# Mutations in a nanobody designed against PilZ

The target is the pilus assembly protein PilZ from Sphingomonadaceae.

Target sequence: MSIASALGFRSRPDARQGGSRTRVLLQASLLANGRPMRVHLLDLSGSGALGHGDDPPQPGEIVWLVCKGSEILARTAWVRGNRFGLAFDTALPSAKLGPLLSEGRRALEAGGQTPAFA

Starting nanobody, numbered sequentially along the chain: QVQLVESGGGLVQPGGSLRLSCAASGFTSIIGNFAWFRQAPGKEREGVSWLSLLTSKTTYVDSVKDRFTISRHNANNTVYLQMNMLKPEDTAIYYCAARASVRSPRGPSDYEYWGQGTQVTVSS

Folding the sequences together gives this model.
Amino acid sequence: MSIASALGFRSRPDARQGGSRTRVLLQASLLANGRPMRVHLLDLSGSGALGHGDDPPQPGEIVWLVCKGSEILARTAWVRGNRFGLAFDTALPSAKLGPLLSEGRRALEAGGQTPAFA
Amino acid sequence: QVQLVESGGGLVQPGGSLRLSCAASGFTSIIGNFAWFRQAPGKEREGVSWLSLLTSKTTYVDSVKDRFTISRHNANNTVYLQMNMLKPEDTAIYYCAARASVRSPRGPSDYEYWGQGTQVTVSS
């Protein structure tokens, strides 16, 4: 586990401004300890994501998050019901984050809403 | 750090069967793909079978299709290669390989972790 993941655990004043989460709707996959699962991302930042799925990962689990051709190593920071938080091992560069945000906002605005949240 | 250990090789008559095992240990959470490669004396190492952990898709080189099956036991990070209808041409050292990525390339240079190899000899 990298020091960057541990630092993502501690809040900073500018993280909300520069790393604030953007509401999105993105289909994605997780690979959690060899177990694949399909999920949706409900918000996204350079340092993490909020996910939703019927079979979420376990807290603390290292996962591969796969979204729109990007593979992202993450730690499962918390799980509550069908929702979970991911902390990325390495912050996403703008070149990877921008297209994901653009597609995720477009899908959300086009009415591709997720089912009712738990 | 990931370690792979193959087992199950041996001497078998043509037409026979063998089951190879590959046990993965260490920091296995990062593994996204397993593969089997083989190398006969004097030949280049060639891919035999590939397994994506993300999609569960299995792929085979044409020469072993319908005779070999790659599979995985979910609970213990063990990958198998069931080899049926073995031919003398299948004689080789078989290597288990793993990749720390969900992308599924086929070449040996794309795999980071390798076992020591297990000898399979098909001879009367």

All structures and outcomes here are computed predictions, untested by experiment.

## L to T at position 53, L to I at position 54

These CDR2 mutations are predicted to be very damaging relative to the starting nanobody, the initial reference. Originally, L53 rests against target L31 and L54 against target V66. The mutant cannot be placed reliably, which suggests that β-branched replacements suit this hydrophobic surface poorly at one or both positions.

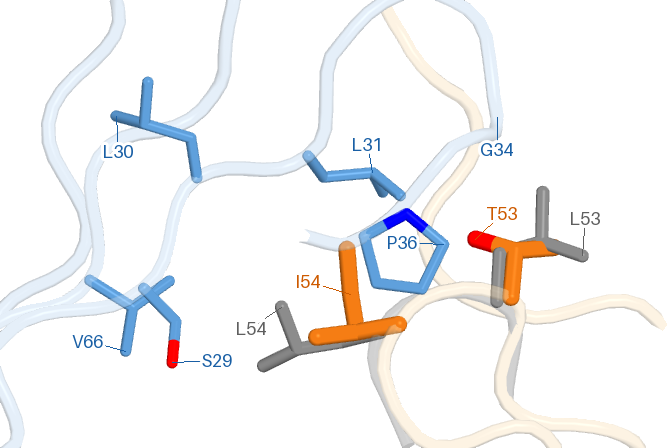
L to T at position 53 and L to I at position 54, overlaid on the reference pose, with old side chains gray, new ones orange and target residues, including L31 and V66, blue. Each close-up shows one of several predicted models, with close polar atoms joined by dashes; a bond that most other predictions lack is treated as absent in the text.

## S to R at position 101, V to P at position 102, R to L at position 103

The modelled interface improves, and this CDR3 design becomes the reference. R101 trades serine's hydrogen bond to target E71 for packing against target W64 and E71, while P102 keeps valine's contacts with target W64, V66 and E71. L103 gives up arginine's hydrogen bond to target G69 and salt bridge to E71, but lies against both and forms a backbone hydrogen bond to E71.

Elsewhere, binder R99 now pairs with that glutamate and binder A100 gains a backbone hydrogen bond to target W64, which may offset the lost polar contacts. Binder S29 moves from target I62 to N33, and framework R72 stops packing against target G34.

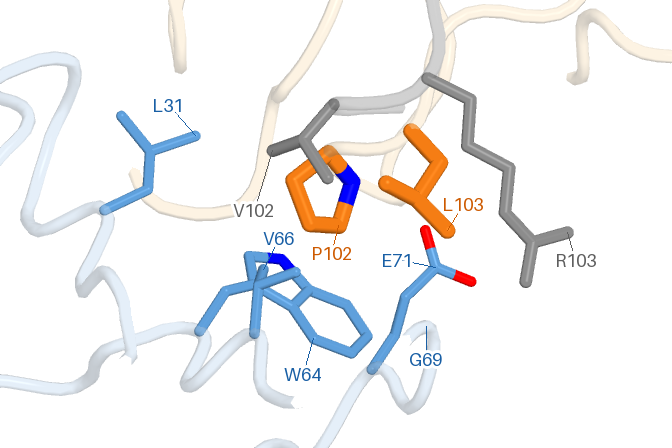
V to P at position 102 and R to L at position 103, with target W64, V66, G69 and E71.

## L to H at position 53, R to Q at position 101

The predicted effect is strongly negative. Q101 retains arginine's packing partners, but H53 leaves target L31 and only grazes target G34. Binder I30 also loses its backbone hydrogen bond to target W64. Although binder L54 now reaches L31, polar histidine may be a poor substitute on that hydrophobic patch.

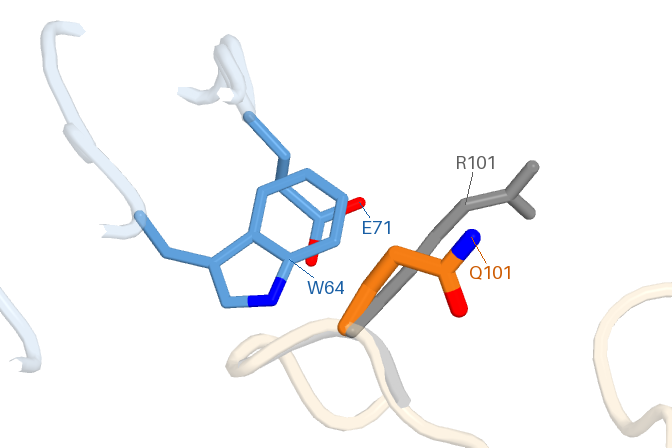
R to Q at position 101, beside target W64 and E71.

## L to T at position 53, R to K at position 101

By the model, this design is much less likely to bind. K101 packs as arginine does, whereas the shorter T53 merely brushes target L31, G34 and P36. Lost leucine packing is the likelier cause, though neither mutation is tested alone.

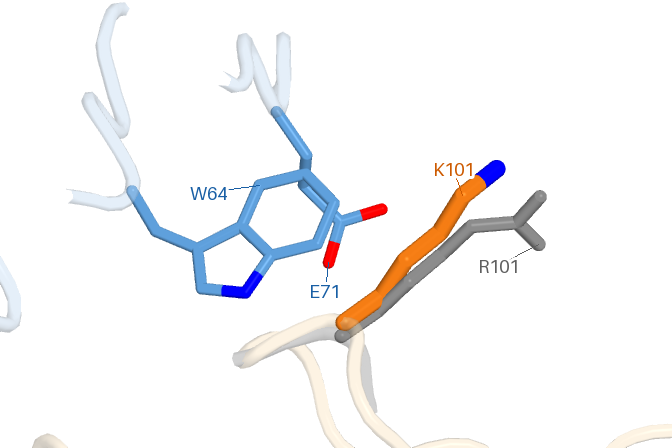
R to K at position 101, beside target W64 and E71.

## S to A at position 29, S to E at position 56

This pair is predicted to boost binding and is carried forward. In CDR1, A29 exchanges serine's packing against target N33 for light contact with target N33 and I62. In CDR2, E56 reaches target P36, where serine has no stable partner, so its longer side chain may extend the interface.

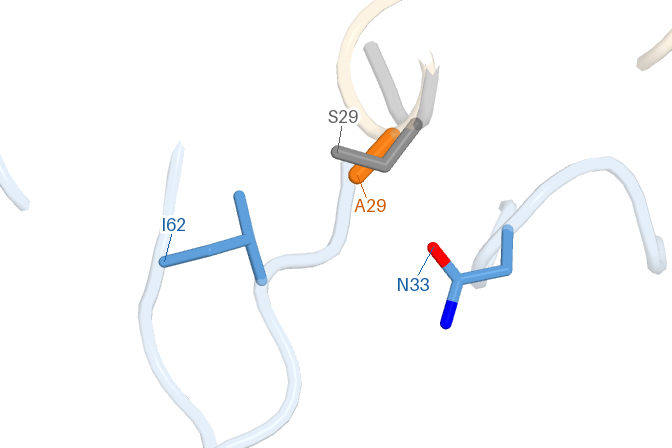
S to A at position 29, near target N33 and I62.

## L to H at position 54, R to N at position 101

The modelled interface deteriorates sharply. In the reference, L54 covers target V66, and R101 adds a salt bridge with target E71 to its packing. No reliable pose emerges for the mutant, plausibly because histidine is more polar than leucine and asparagine lacks arginine's reach and charge.

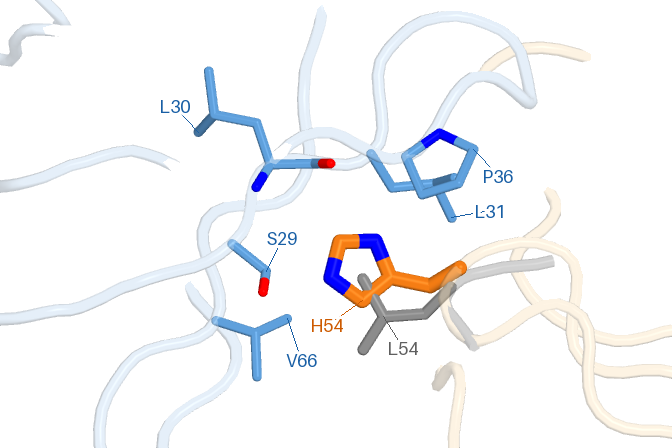
L to H at position 54, overlaid on the reference pose near target L31, P36 and V66.

## G to Y at position 32, L to S at position 53

These mutations are predicted to diminish binding greatly. Where G32 only skims target L31, Y32 presses against target L31, G34 and W64, but S53 loses leucine's hold on L31. The nanobody shifts, breaking its I30 hydrogen bond and its contacts from L54 to target V66 and E56 to target P36. The new aromatic packing apparently cannot compensate.

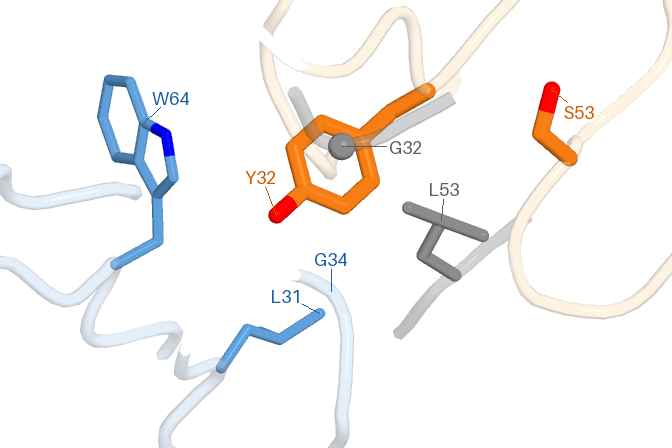
G to Y at position 32 and L to S at position 53, with target L31, G34 and W64.

## I to T at position 31, L to V at position 53, L to Y at position 54

The combination is predicted to be severely damaging. Binder positions 31 and 53 lose their respective light and close contacts with target L31, while Y54 leaves target V66 for L31 and G34. The pose moves, and the hydrogen bonds from binder I30 and R72 disappear. Shape therefore seems to matter here alongside hydrophobicity.

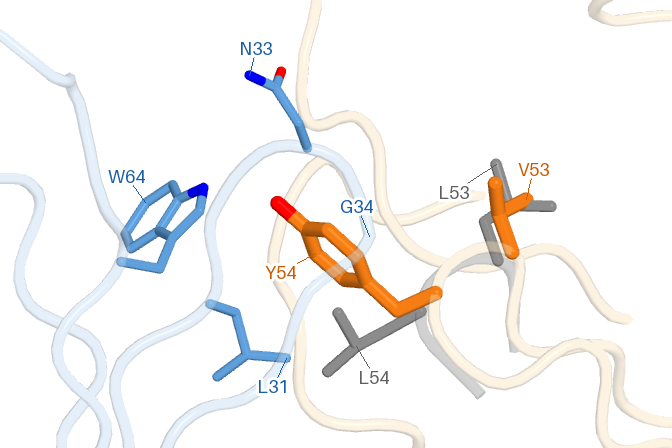
L to V at position 53 and L to Y at position 54, with the old binder overlaid on the new pose near target L31 and G34.

## T to E at position 55, P to A at position 105

The predicted effect is positive, and both mutations join the reference. Neither position, in CDR2 and CDR3 respectively, contacts the target consistently before or after, and binder A100 loses its hydrogen bond to target W64. The contacts do not explain the gain.

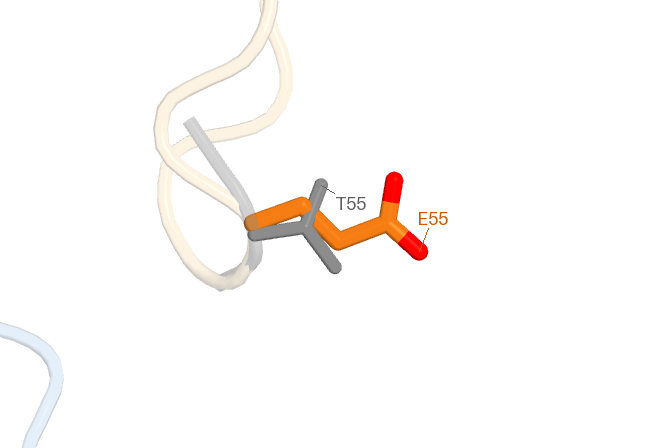
T to E at position 55, with no target residue near enough to draw.

## A to V at position 100, P to N at position 102

The model makes this design far less likely to bind and finds no dependable pose. In the reference, A100 lightly touches target W64, and P102 nestles against target W64, V66 and E71. Valine may crowd the tryptophan, or asparagine may bring a polar amide onto a largely nonpolar surface.

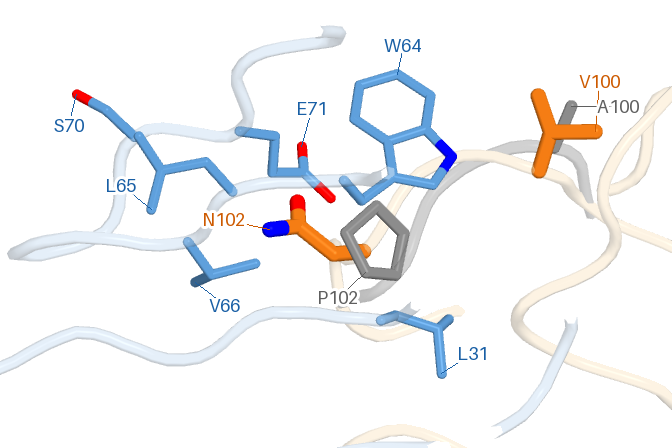
A to V at position 100 and P to N at position 102, overlaid on the reference pose near target W64, V66 and E71.

## F to R at position 27, E to L at position 56, L to I at position 103

These mutations are predicted to be tolerated, with no clear gain, so the reference stands. R27 gives up phenylalanine's packing against target I62 and just reaches target L73. L56 still meets target P36, suggesting that this contact needs no charge. I103 keeps the backbone hydrogen bond to target E71 and adds packing against target V66 and G69, so gains and losses may cancel.

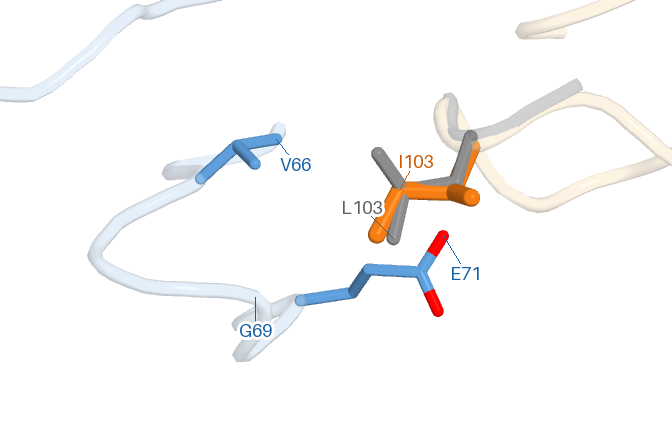
L to I at position 103, with target V66, G69 and E71.

## I to M at position 30, G to R at position 32

With these CDR1 mutations, the modelled interface deteriorates markedly. M30 meets target A6 in place of isoleucine's backbone hydrogen bond to target W64. R32 lies across target L31 and W64, and binder L53 loses L31 to its neighbour L54 as the pose shifts. Bulk at position 32 may push the loops out of place.

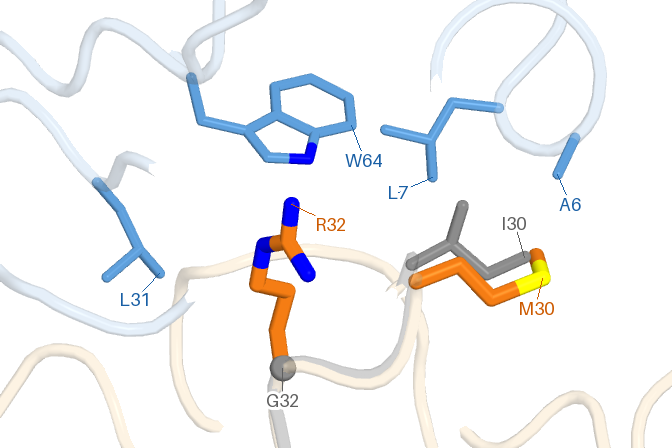
I to M at position 30 and G to R at position 32, with the old binder overlaid on the new pose near target A6, L31 and W64.

## L to K at position 54, E to L at position 56, R to L at position 101

The predicted effect is heavily negative, and the pose is uncertain. L56 preserves the target P36 contact in an earlier design, so suspicion falls on the other mutations. K54 puts charge where leucine covers target V66, and L101 cannot form arginine's salt bridge with target E71.

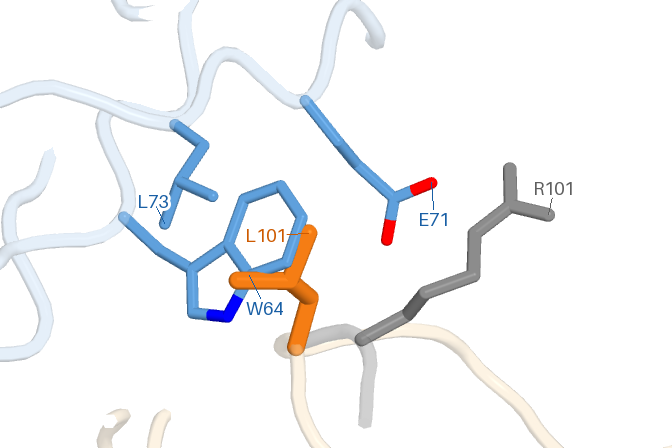
R to L at position 101, overlaid on the reference pose near target W64, E71 and L73.

## I to T at position 30, P to F at position 102, L to F at position 103

This set is predicted to be highly damaging, leaving no trustworthy pose. In the reference, I30 and L103 make backbone hydrogen bonds to target W64 and E71 respectively, and P102 touches both. Two phenyl rings may overfill this site, though threonine could also contribute.

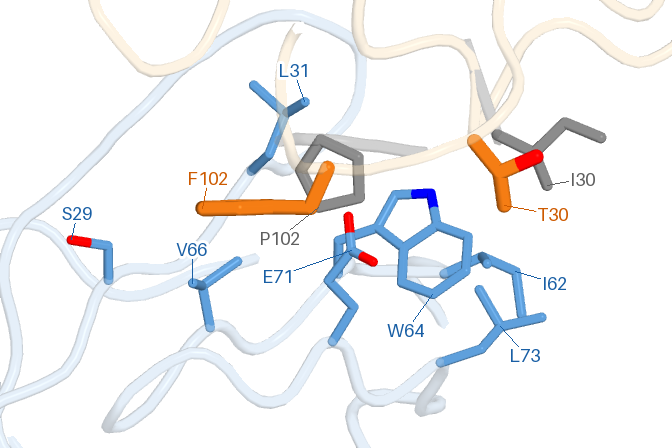
I to T at position 30 and P to F at position 102, overlaid on the reference pose near target I62, W64, V66 and E71.

## G to K at position 32, R to L at position 101

The pair is predicted to diminish binding substantially, and the nanobody cannot be positioned with confidence. Lysine adds bulk and charge where glycine skims target L31, while leucine replaces the arginine that spans target W64 and E71. Either could account for the loss.

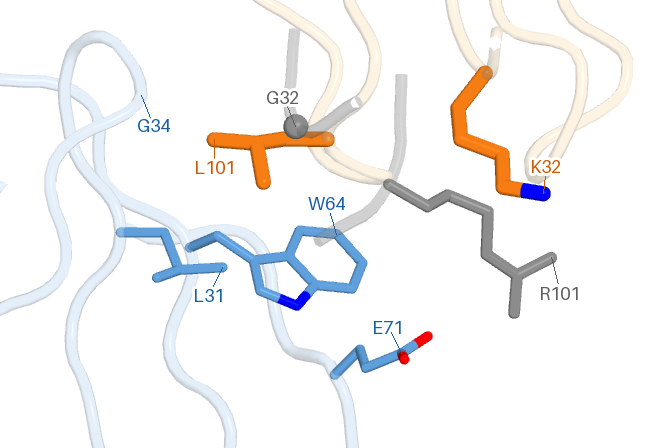
G to K at position 32 and R to L at position 101, with target L31, G34, W64 and E71.

## The resulting design

The best design carries A29, E55, E56, R101, P102, L103 and A105. Its interface is confidently modelled, and it is predicted to be far more likely to bind than the starting nanobody.

Final sequence: QVQLVESGGGLVQPGGSLRLSCAASGFTAIIGNFAWFRQAPGKEREGVSWLSLLEEKTTYVDSVKDRFTISRHNANNTVYLQMNMLKPEDTAIYYCAARARPLSARGPSDYEYWGQGTQVTVSS

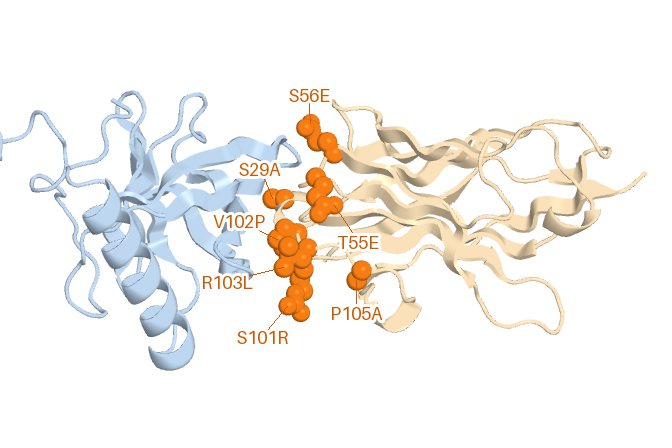
The final complex, with the target pale blue, the binder pale orange and mutated side chains as orange spheres.

The predictions favor close packing over the target's strand residues L31, I62, W64 and V66, with polar partners for target E71. In the binder, this means leucines at 53 and 54 against L31 and V66, a long, positive arginine at 101 against W64 and E71, and a compact proline at 102. Leucine or isoleucine suits position 103, whose backbone bonds to E71. Binder I30 supplies a backbone hydrogen bond to W64, while binder F27 covers I62 but appears more replaceable. Either glutamate or leucine at 56 reaches target P36.

Because the mutations come in groups, these individual preferences remain inferences. With that caveat, the predictions favor keeping glycine at 32 and avoiding smaller or polar residues at 53, replacement of leucine at 54, neutral residues at 101, and polar or bulky ones at 102.